Client: The target is the ribonuclease P protein component from the Parcubacteria group: MLAKKYRLAKEKDFKKIIASGRSFFSPSFRLRYLATNLDFSRLAVIVSAKISKKATVRNRLKRQMREIIRLNLKQIKPGYDILVYFKNQALGKDYHELEQEFISALKKLRLV

The starting binder is a nanobody, numbered sequentially along its chain: QVQLQESGGGLVQAGGSLTLSCAVSGLISDFIFIGWFRQAPGKEREFVAAILVIIGLKYYTDSVKGRFTISRDNAKNTVFLQMNSLKPEDTAVYYCAAKDGDEGNYSTNPNQYDYWGQGTQVTVSS

Structure prediction before any mutation:
Amino acid sequence: MLAKKYRLAKEKDFKKIIASGRSFFSPSFRLRYLATNLDFSRLAVIVSAKISKKATVRNRLKRQMREIIRLNLKQIKPGYDILVYFKNQALGKDYHELEQEFISALKKLRLV
Amino acid sequence: QVQLQESGGGLVQAGGSLTLSCAVSGLISDFIFIGWFRQAPGKEREFVAAILVIIGLKYYTDSVKGRFTISRDNAKNTVFLQMNSLKPEDTAVYYCAAKDGDEGNYSTNPNQYDYWGQGTQVTVSS
């Protein structure tokens, strides 16, 4: 479970990243990110109802990505708010595939 | 293609309430802003409120804060504008509009919205 410190949760913080953040597109998800003045990074995971109407499927994807984030958190560059949006292609991917794709995206963005 | 259709306009006394509806079809993604604009006679369209659909973030112009509430029915792809404590200066044609969030950030500029409904008249009598 991702510690509360590392969770992007407040409405004002979402509004900042939506107003001024940058996007990175990958087959299974989109990242939106924004530099902050914090000495750590915060992350949130979004799964749209358009991906699946079944809550069990959406919650499984959220748990998988949160675990990927938790296990790789130490290598994530501090000082960023990061929003992870799942795309339909994520449904066909296993944990390892999603993890490799996530880390590859972070490397391309110089966030690891 | 995204299509928007407004309904719920009408004549109401000052201090009254109306609920506007925007039926949205053709959405490819939930990463979209759905907004309300209004245009009084002889004036340009002005921003009223918007919602970023995927996470439910809500935005309001200052003159309507506390009186208007934007909301969404996820099951029916409908966005609502609940208008309370209406004033004669709220009289306008109200338009629903959509802006793809992938192409840019939040905006109050009507020129940044790609899709528009045909409008619904709201008239507030004193």

Consultant: All structures and binding effects here are predictions, and none are measurements.

Client: The starting binder is our template. Its Tyr59, in CDR2, rests against target Lys15. Is p.Tyr59Gly bad news for binding?

Consultant: Yes, predicted binding is far worse, with no reliable model of the complex. Glycine probably removes needed support for the lysine's hydrocarbon stem and loosens the backbone.

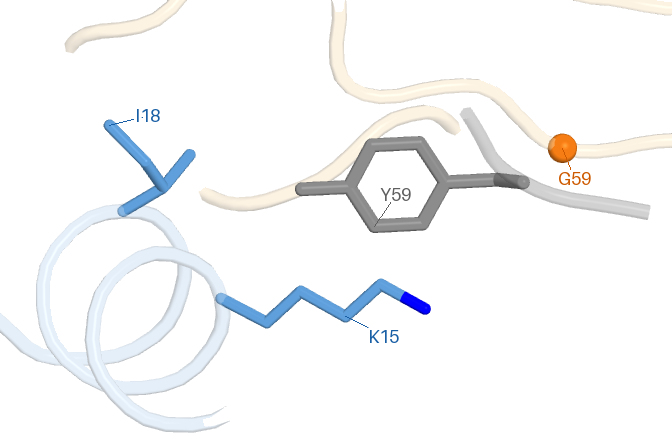
p.Tyr59Gly near target Lys15 and Ile18, with the old side chain gray, the new one orange and target residues blue. Here and below, any dashes link polar atoms that lie close in one sampled model; a bond that most other predictions lack is treated as absent in the text.

Client: Binder Glu103, in CDR3, has no lasting target contact. Would p.Glu103Thr bind better or worse than the template?

Consultant: Worse, by prediction. Threonine finds no partner either, and binder Ile55 loses target Ile18. The local contacts don't explain this.

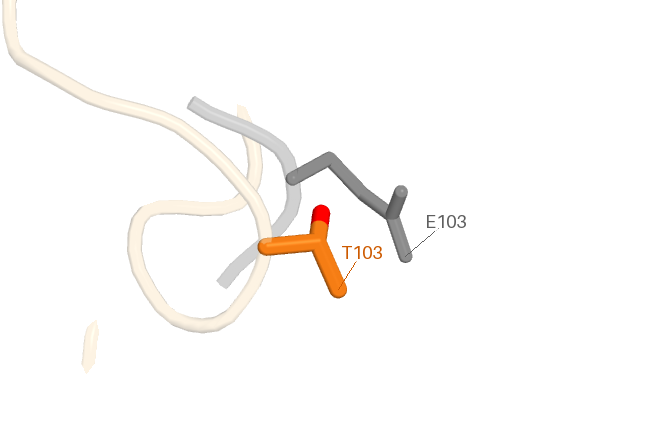
p.Glu103Thr, with no target residue close enough to draw.

Client: Besides Tyr59 on target Lys15, binder Asn105 hydrogen-bonds to target Arg32 and the Ala19 backbone, while binder Tyr106 grazes target Ile18. Do p.Tyr59Phe, p.Asn105Gly and p.Tyr106Leu together improve binding?

Consultant: No, they weaken predicted binding. Phe59 keeps target Lys15 and adds Ile18, with which Leu106 forms a backbone hydrogen bond. But Gly105 lacks the asparagine's bonds, and binder Asp30 loses its salt bridge to target Lys50. Those losses may outweigh the gains.

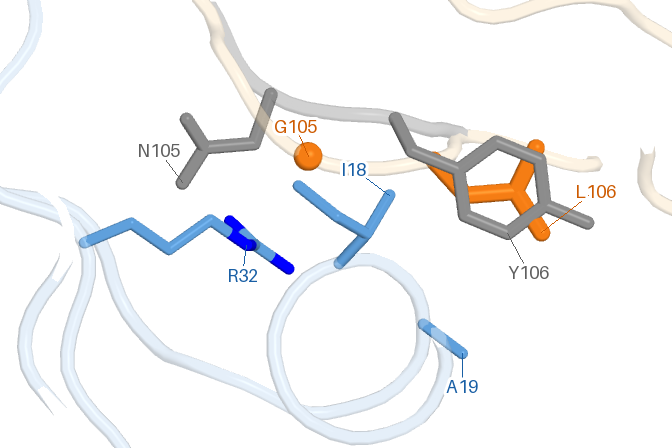
p.Asn105Gly and p.Tyr106Leu near target Ile18, Ala19 and Arg32, with the old binder laid onto the new pose.

Client: Binder Ile55, in CDR2, nestles against target Phe14, Ile18 and Ile46. Does p.Ile55Leu hurt?

Consultant: Yes, predicted binding falls sharply and the pose is uncertain. Leucine is similarly hydrophobic but branches farther from the backbone, which may fit poorly in this template.

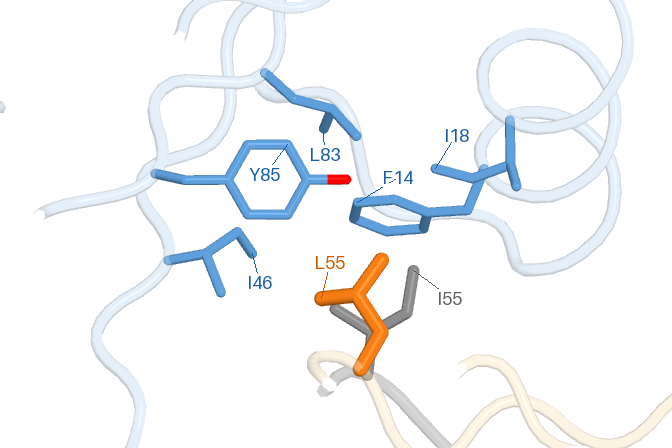
p.Ile55Leu among target Phe14, Ile18, Ile46, Leu83 and Tyr85.

Client: Binder Asp102 touches target Phe25 and forms a salt bridge with Arg30. Is p.Asp102Glu, combined with p.Ile55Leu and p.Glu103Thr, better or worse?

Consultant: Far worse in the prediction, with no dependable pose. The Leu55 variant already fares that badly, so this says little about glutamate at 102.

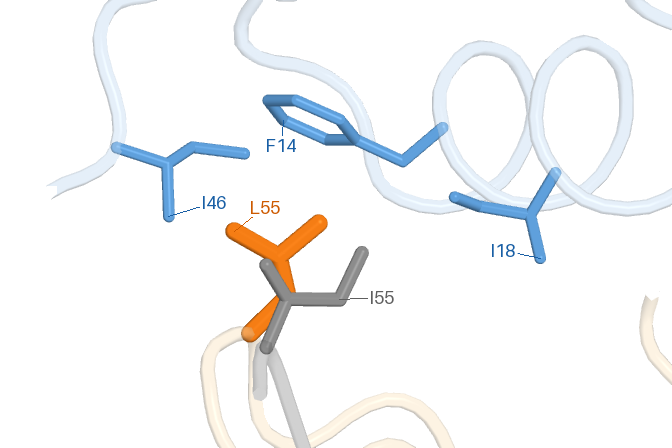
p.Ile55Leu beside target Phe14, Ile18 and Ile46.

Client: Binder Leu27, in CDR1, lies against target Lys50, and binder Ile54 against target Ile46, Ser48 and Tyr85. Do p.Leu27Phe and p.Ile54Pro, with p.Asn105Pro at the hydrogen-bonding asparagine, make it stick better?

Consultant: No, predicted binding is much poorer, and no convincing complex emerges. The prolines could distort CDR2 and CDR3, but no single mutation can be blamed.

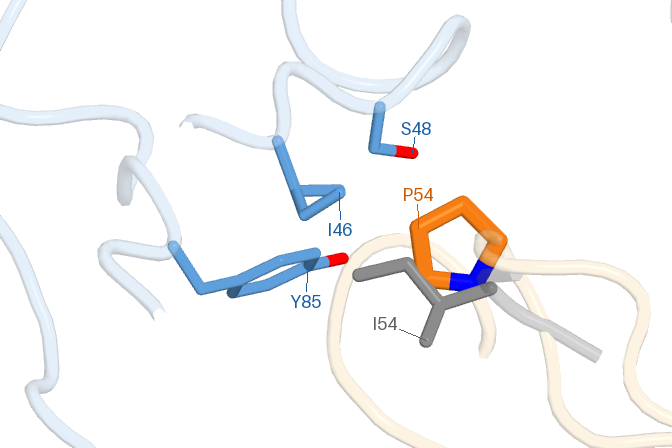
p.Ile54Pro near target Ile46, Ser48 and Tyr85.

Client: Binder Ile32, in CDR1, has no regular contact with the target. Is p.Ile32Val, together with p.Ile55Leu and p.Glu103Thr, bad news?

Consultant: No, it is predicted to be good news, and this variant becomes the template. Val32 and Thr103 make no lasting contacts, while Leu55 holds target Ile18 and Ile46 but not Phe14. Binder Gly101 and Tyr106 gain backbone hydrogen bonds to target Arg32 and Ile18, respectively, though binder Asp30 loses its salt bridge. Since Leu55 and Thr103 each lower predicted binding alone, the combination seems to matter. Perhaps the smaller valine lets the loops resettle, but it is not tested by itself.

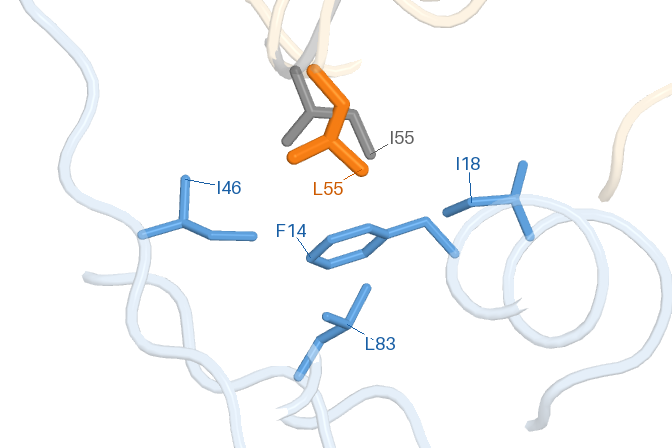
p.Ile55Leu among target Phe14, Ile18, Ile46 and Leu83.

Client: Binder Phe31 now touches target Ile18 and Tyr85, binder Ile54 touches target Ile46 and Ser48, and binder Leu57 touches target Phe14, Lys15 and Ile18. Would p.Phe31Trp, p.Ile54Leu and p.Leu57Phe bind better or worse?

Consultant: Worse than the template, as modelled. Trp31 keeps the same partners, Leu54 adds target Tyr85, and Phe57 trades target Ile18 for Glu11. Binder Leu55 also loses that isoleucine, so the added bulk may disturb the packing around it.

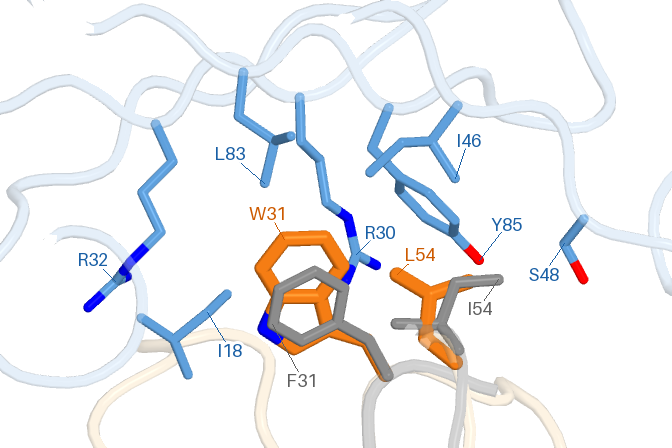
p.Phe31Trp and p.Ile54Leu with target Ile18, Arg30, Arg32, Ile46, Ser48, Leu83 and Tyr85.

Client: Binder Phe33 leans on target Ile18, and binder Gly104 just brushes target Arg32. Do p.Phe33Asn and p.Gly104Lys improve binding?

Consultant: No, they greatly weaken predicted binding. Asn33 drops out of contact, and binder Phe31 and Leu57 lose target Ile18 too. Lys104 lies against target Arg32, close to the like charge of Arg30, and binder Gly101 loses its hydrogen bond. Lost hydrophobic cover and repulsion are both plausible causes.

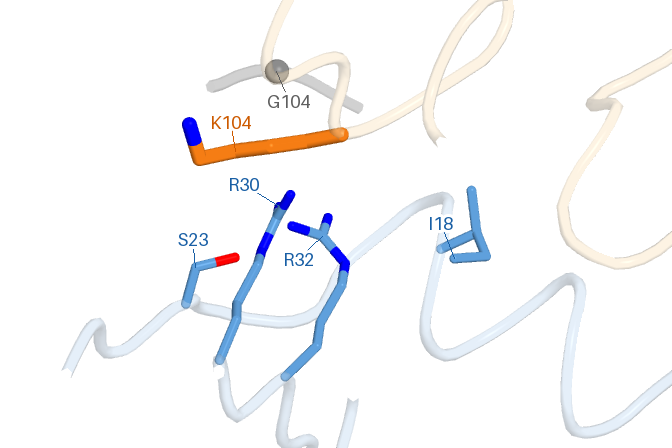
p.Gly104Lys near target Ile18, Ser23, Arg30 and Arg32.

Client: Binder Tyr106 shares a backbone hydrogen bond with target Ile18. Is p.Tyr106Leu alone harmful?

Consultant: Yes, predicted binding drops. Leu106 only skims that isoleucine and loses the bond, although binder Leu27 gains one to target Lys50. Leu106 does form the bond in the earlier combination, so it probably depends on how the whole loop sits.

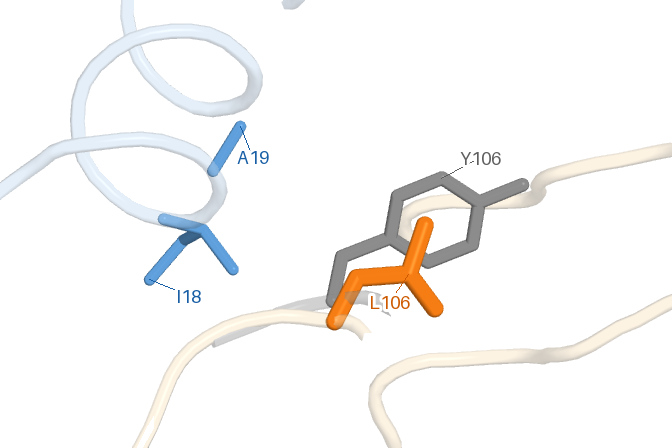
p.Tyr106Leu beside target Ile18 and Ala19.

Client: Binder Leu27 now only grazes target Lys50, while Phe33 and Tyr59 still cover target Ile18 and Lys15, respectively. Is a variant with p.Leu27Asn, p.Phe33Glu and p.Tyr59Arg better or worse?

Consultant: Far worse by prediction, with no trustworthy pose. An acid beside a hydrophobic isoleucine and an arginine beside a lysine both look unsuitable, though their effects cannot be separated.

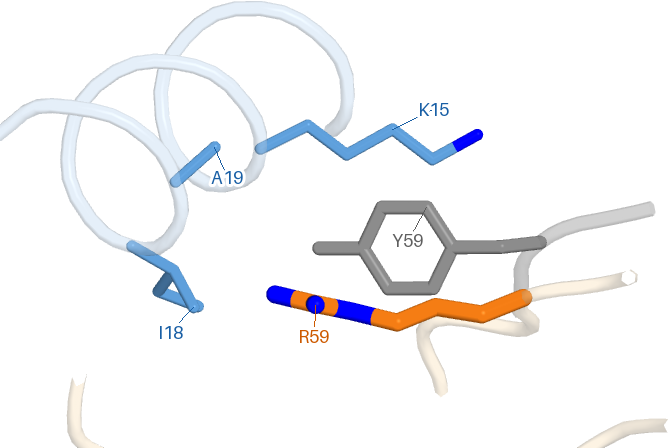
p.Tyr59Arg near target Lys15, Ile18 and Ala19.

Client: Binder Leu57 sits against target Phe14, Lys15 and Ile18. Does p.Leu57Phe alone make it stick better?

Consultant: No, predicted binding stays roughly where it is, so the template keeps leucine. The ring retains those partners and adds target Glu11, but binder Phe31 and Leu55 lose target Ile18. The gain and losses may cancel.

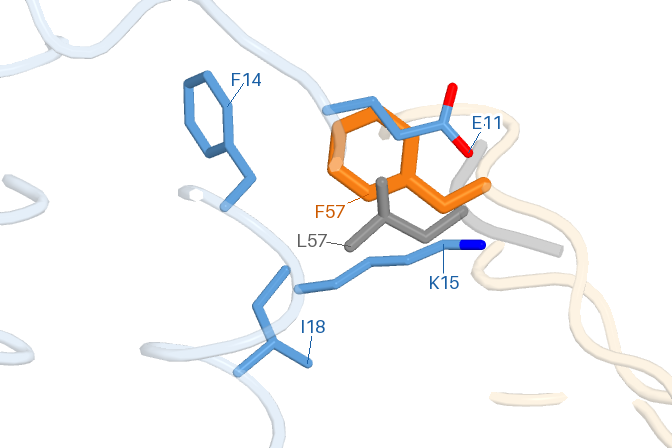
p.Leu57Phe with target Glu11, Phe14, Lys15 and Ile18.

Client: Binder Ile28 brushes target Lys50, and binder Leu55 contacts target Ile18 and Ile46. Are p.Ile28Tyr and p.Leu55His, plus p.Tyr59Gly opposite target Lys15, bad news?

Consultant: Yes, predicted binding is far weaker and the placement is unresolved. Gly59 could suffice, judging by its effect on the starting binder, and polar histidine may also suit the hydrophobic patch poorly.

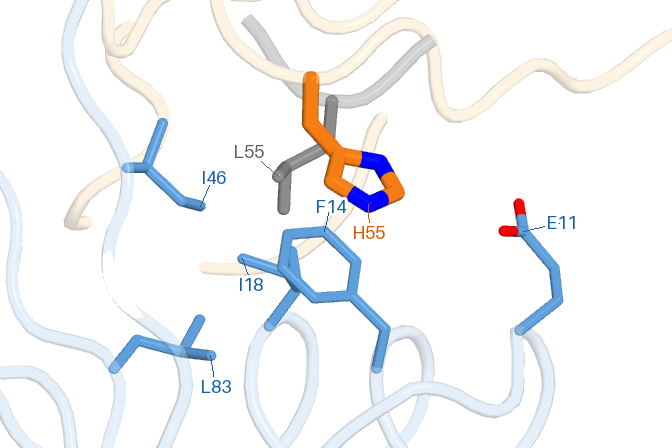
p.Leu55His near target Glu11, Phe14, Ile18, Ile46 and Leu83.

Client: Would p.Leu27Asn, at the light contact with target Lys50, and p.Phe31Met, replacing the ring against target Ile18 and Tyr85, bind better or worse?

Consultant: Much worse, by prediction. Without a credible pose, there are no contacts to explain why, and neither mutation is tested alone.

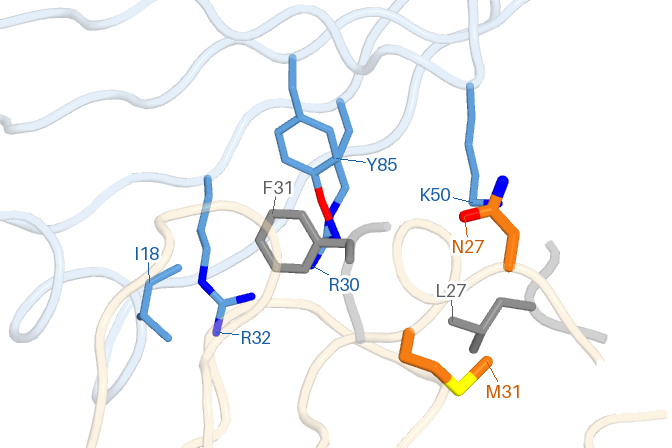
p.Phe31Met and p.Leu27Asn near target Ile18, Arg30, Arg32, Lys50 and Tyr85, with the variant laid onto the template's pose.

Client: Binder Gly104 has only that faint contact with target Arg32. Does p.Gly104Ser improve binding?

Consultant: Yes, predicted binding improves, and Ser104 joins the template. It only brushes target Ile18 and Arg32, but binder Asp102 gains a backbone hydrogen bond to that arginine. Meanwhile binder Asn105 loses its hydrogen bonds, and binder Leu57 loses target Ile18. Serine may steady CDR3 by being less flexible than glycine, though the contacts alone don't explain the gain.

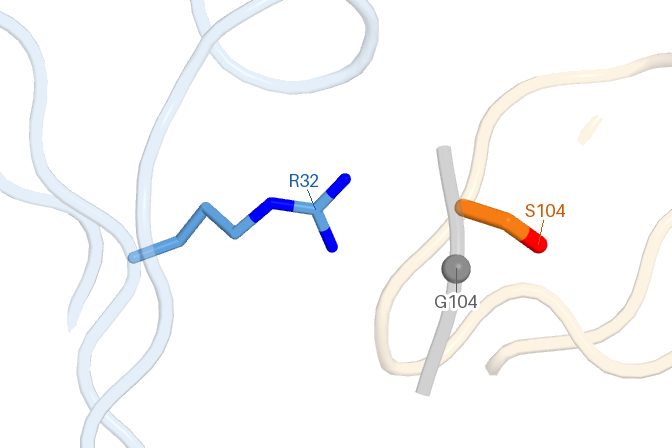
p.Gly104Ser beside target Arg32.

Client: Binder Thr103 now rests on target Phe25. Is p.Thr103Tyr bad news?

Consultant: Yes, predicted binding declines. Tyrosine keeps that contact, and binder Ser104 and Asn105 gain hydrogen bonds, but binder Asp102 loses its backbone bond to target Arg32. The large ring may shift the loop unfavorably.

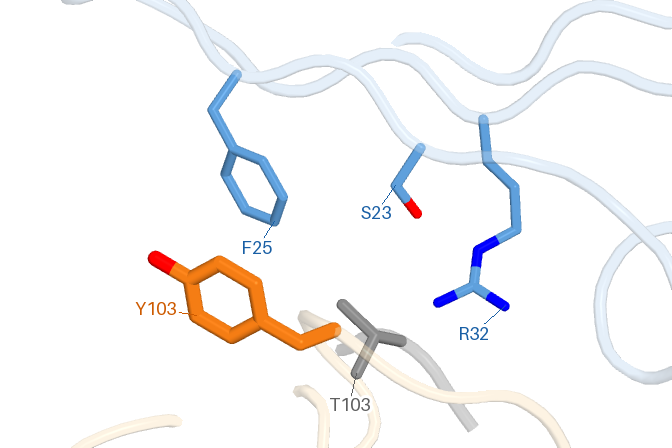
p.Thr103Tyr near target Ser23, Phe25 and Arg32.

Client: Would p.Thr103Gln, at the same contact with target Phe25, be better or worse?

Consultant: Far worse than the template, as computed. Glutamine also reaches the phenylalanine, and binder Asn105 regains its bond to target Arg32, but binder Asp102 again loses its own. Compact, branched threonine may hold this version of the loop better than either larger residue.

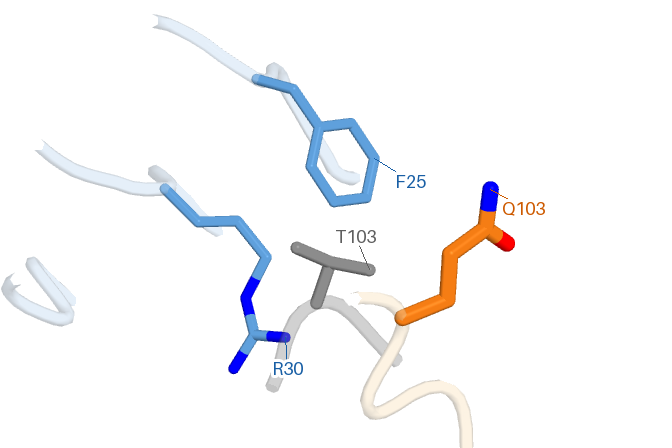
p.Thr103Gln near target Phe25 and Arg30, with the old binder laid onto the new pose.

Client: Binder Asp30, in CDR1, hydrogen-bonds to target Ser48 and lies against Lys50. Does p.Asp30Glu make it stick better?

Consultant: No, predicted binding is far worse, with no settled pose. The charge is unchanged, so the extra length probably spoils the hydrogen-bond geometry.

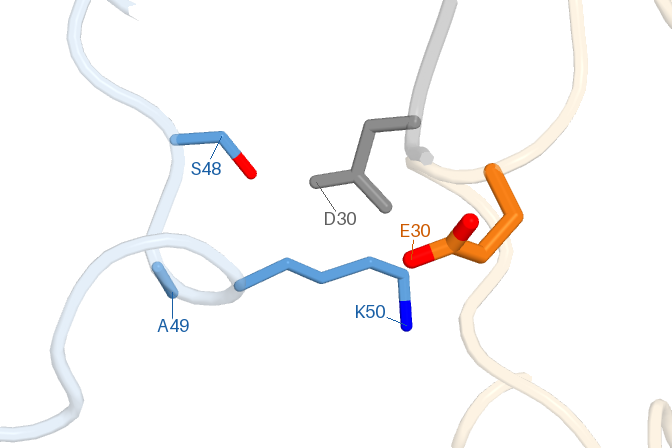
p.Asp30Glu near target Ser48, Ala49 and Lys50, with the variant laid onto the template's pose.

Client: Binder Phe31 contacts target Ile18 and Tyr85, while binder Asp102 has a salt bridge to target Arg30 and a backbone bond to Arg32. Are p.Phe31Asp and p.Asp102Glu together bad news?

Consultant: No, predicted binding improves, and both carry forward. Asp31 gives up the ring's contacts and takes over the salt bridge to target Arg30. Glu102 lies against target Phe25 and Arg30, with a backbone hydrogen bond to the latter. Binder Ser104 gains a backbone bond to target Arg32, and binder Asn105 bonds to the target backbone at Ala19 and Gly21. An added acid plausibly suits this arginine-rich surface, but the credit belongs to the pair.

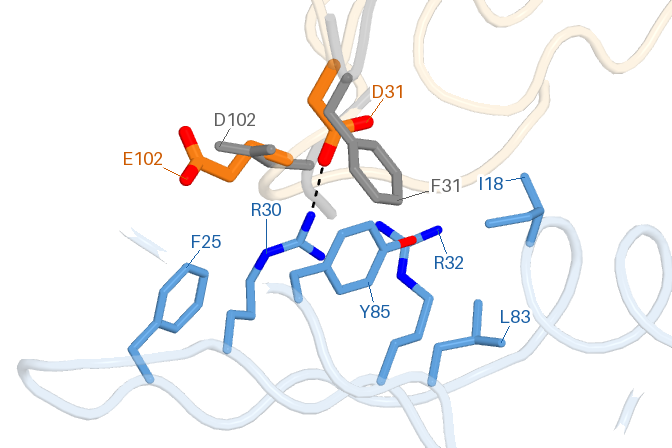
p.Asp102Glu and p.Phe31Asp with target Ile18, Phe25, Arg30, Arg32, Leu83 and Tyr85.

Client: Which design is best overall?

Consultant: This one, carrying p.Phe31Asp, p.Ile32Val, p.Ile55Leu, p.Asp102Glu, p.Glu103Thr and p.Gly104Ser. It is predicted to bind far better than the starting binder, with a confidently modelled interface: QVQLQESGGGLVQAGGSLTLSCAVSGLISDDVFIGWFRQAPGKEREFVAAILVILGLKYYTDSVKGRFTISRDNAKNTVFLQMNSLKPEDTAVYYCAAKDGETSNYSTNPNQYDYWGQGTQVTVSS

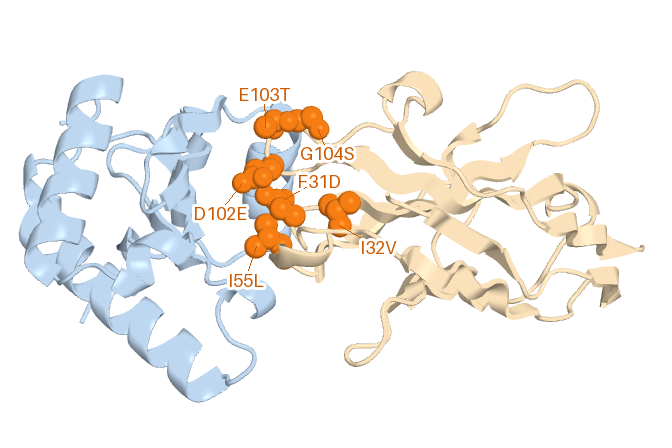
The final complex, with the target pale blue, the binder pale orange and side chains that differ from the start as orange spheres.

Client: What does this target want from a binder?

Consultant: The predictions favor hydrophobic cover over the target's helical Phe14, Lys15 and Ile18 and its strand residues Ile46 and Tyr85. Binder Phe33, Leu52, Ile54, Leu55, Leu57 and Tyr59 supply it, with Leu55 favored only alongside Val32 and Thr103.

Around target Arg30 and Arg32, they favor acids and backbone hydrogen bonds: the binder's Asp31 and Glu102 pair, with Gly101 and a small Ser104. Elsewhere they favor the binder's short Asp30 at target Ser48, compact Thr103 at target Phe25, and Asn105 and Tyr106 bonding to the target backbone from Ile18 to Gly21.

They argue against glycine at binder position 59, a longer acid at 30, tyrosine or glutamine at 103, and leucine at 106. Less certainly, because these appear only in combinations, they also disfavor loop prolines, polar residues at 33 or 55, and positive charges facing the target's lysines and arginines.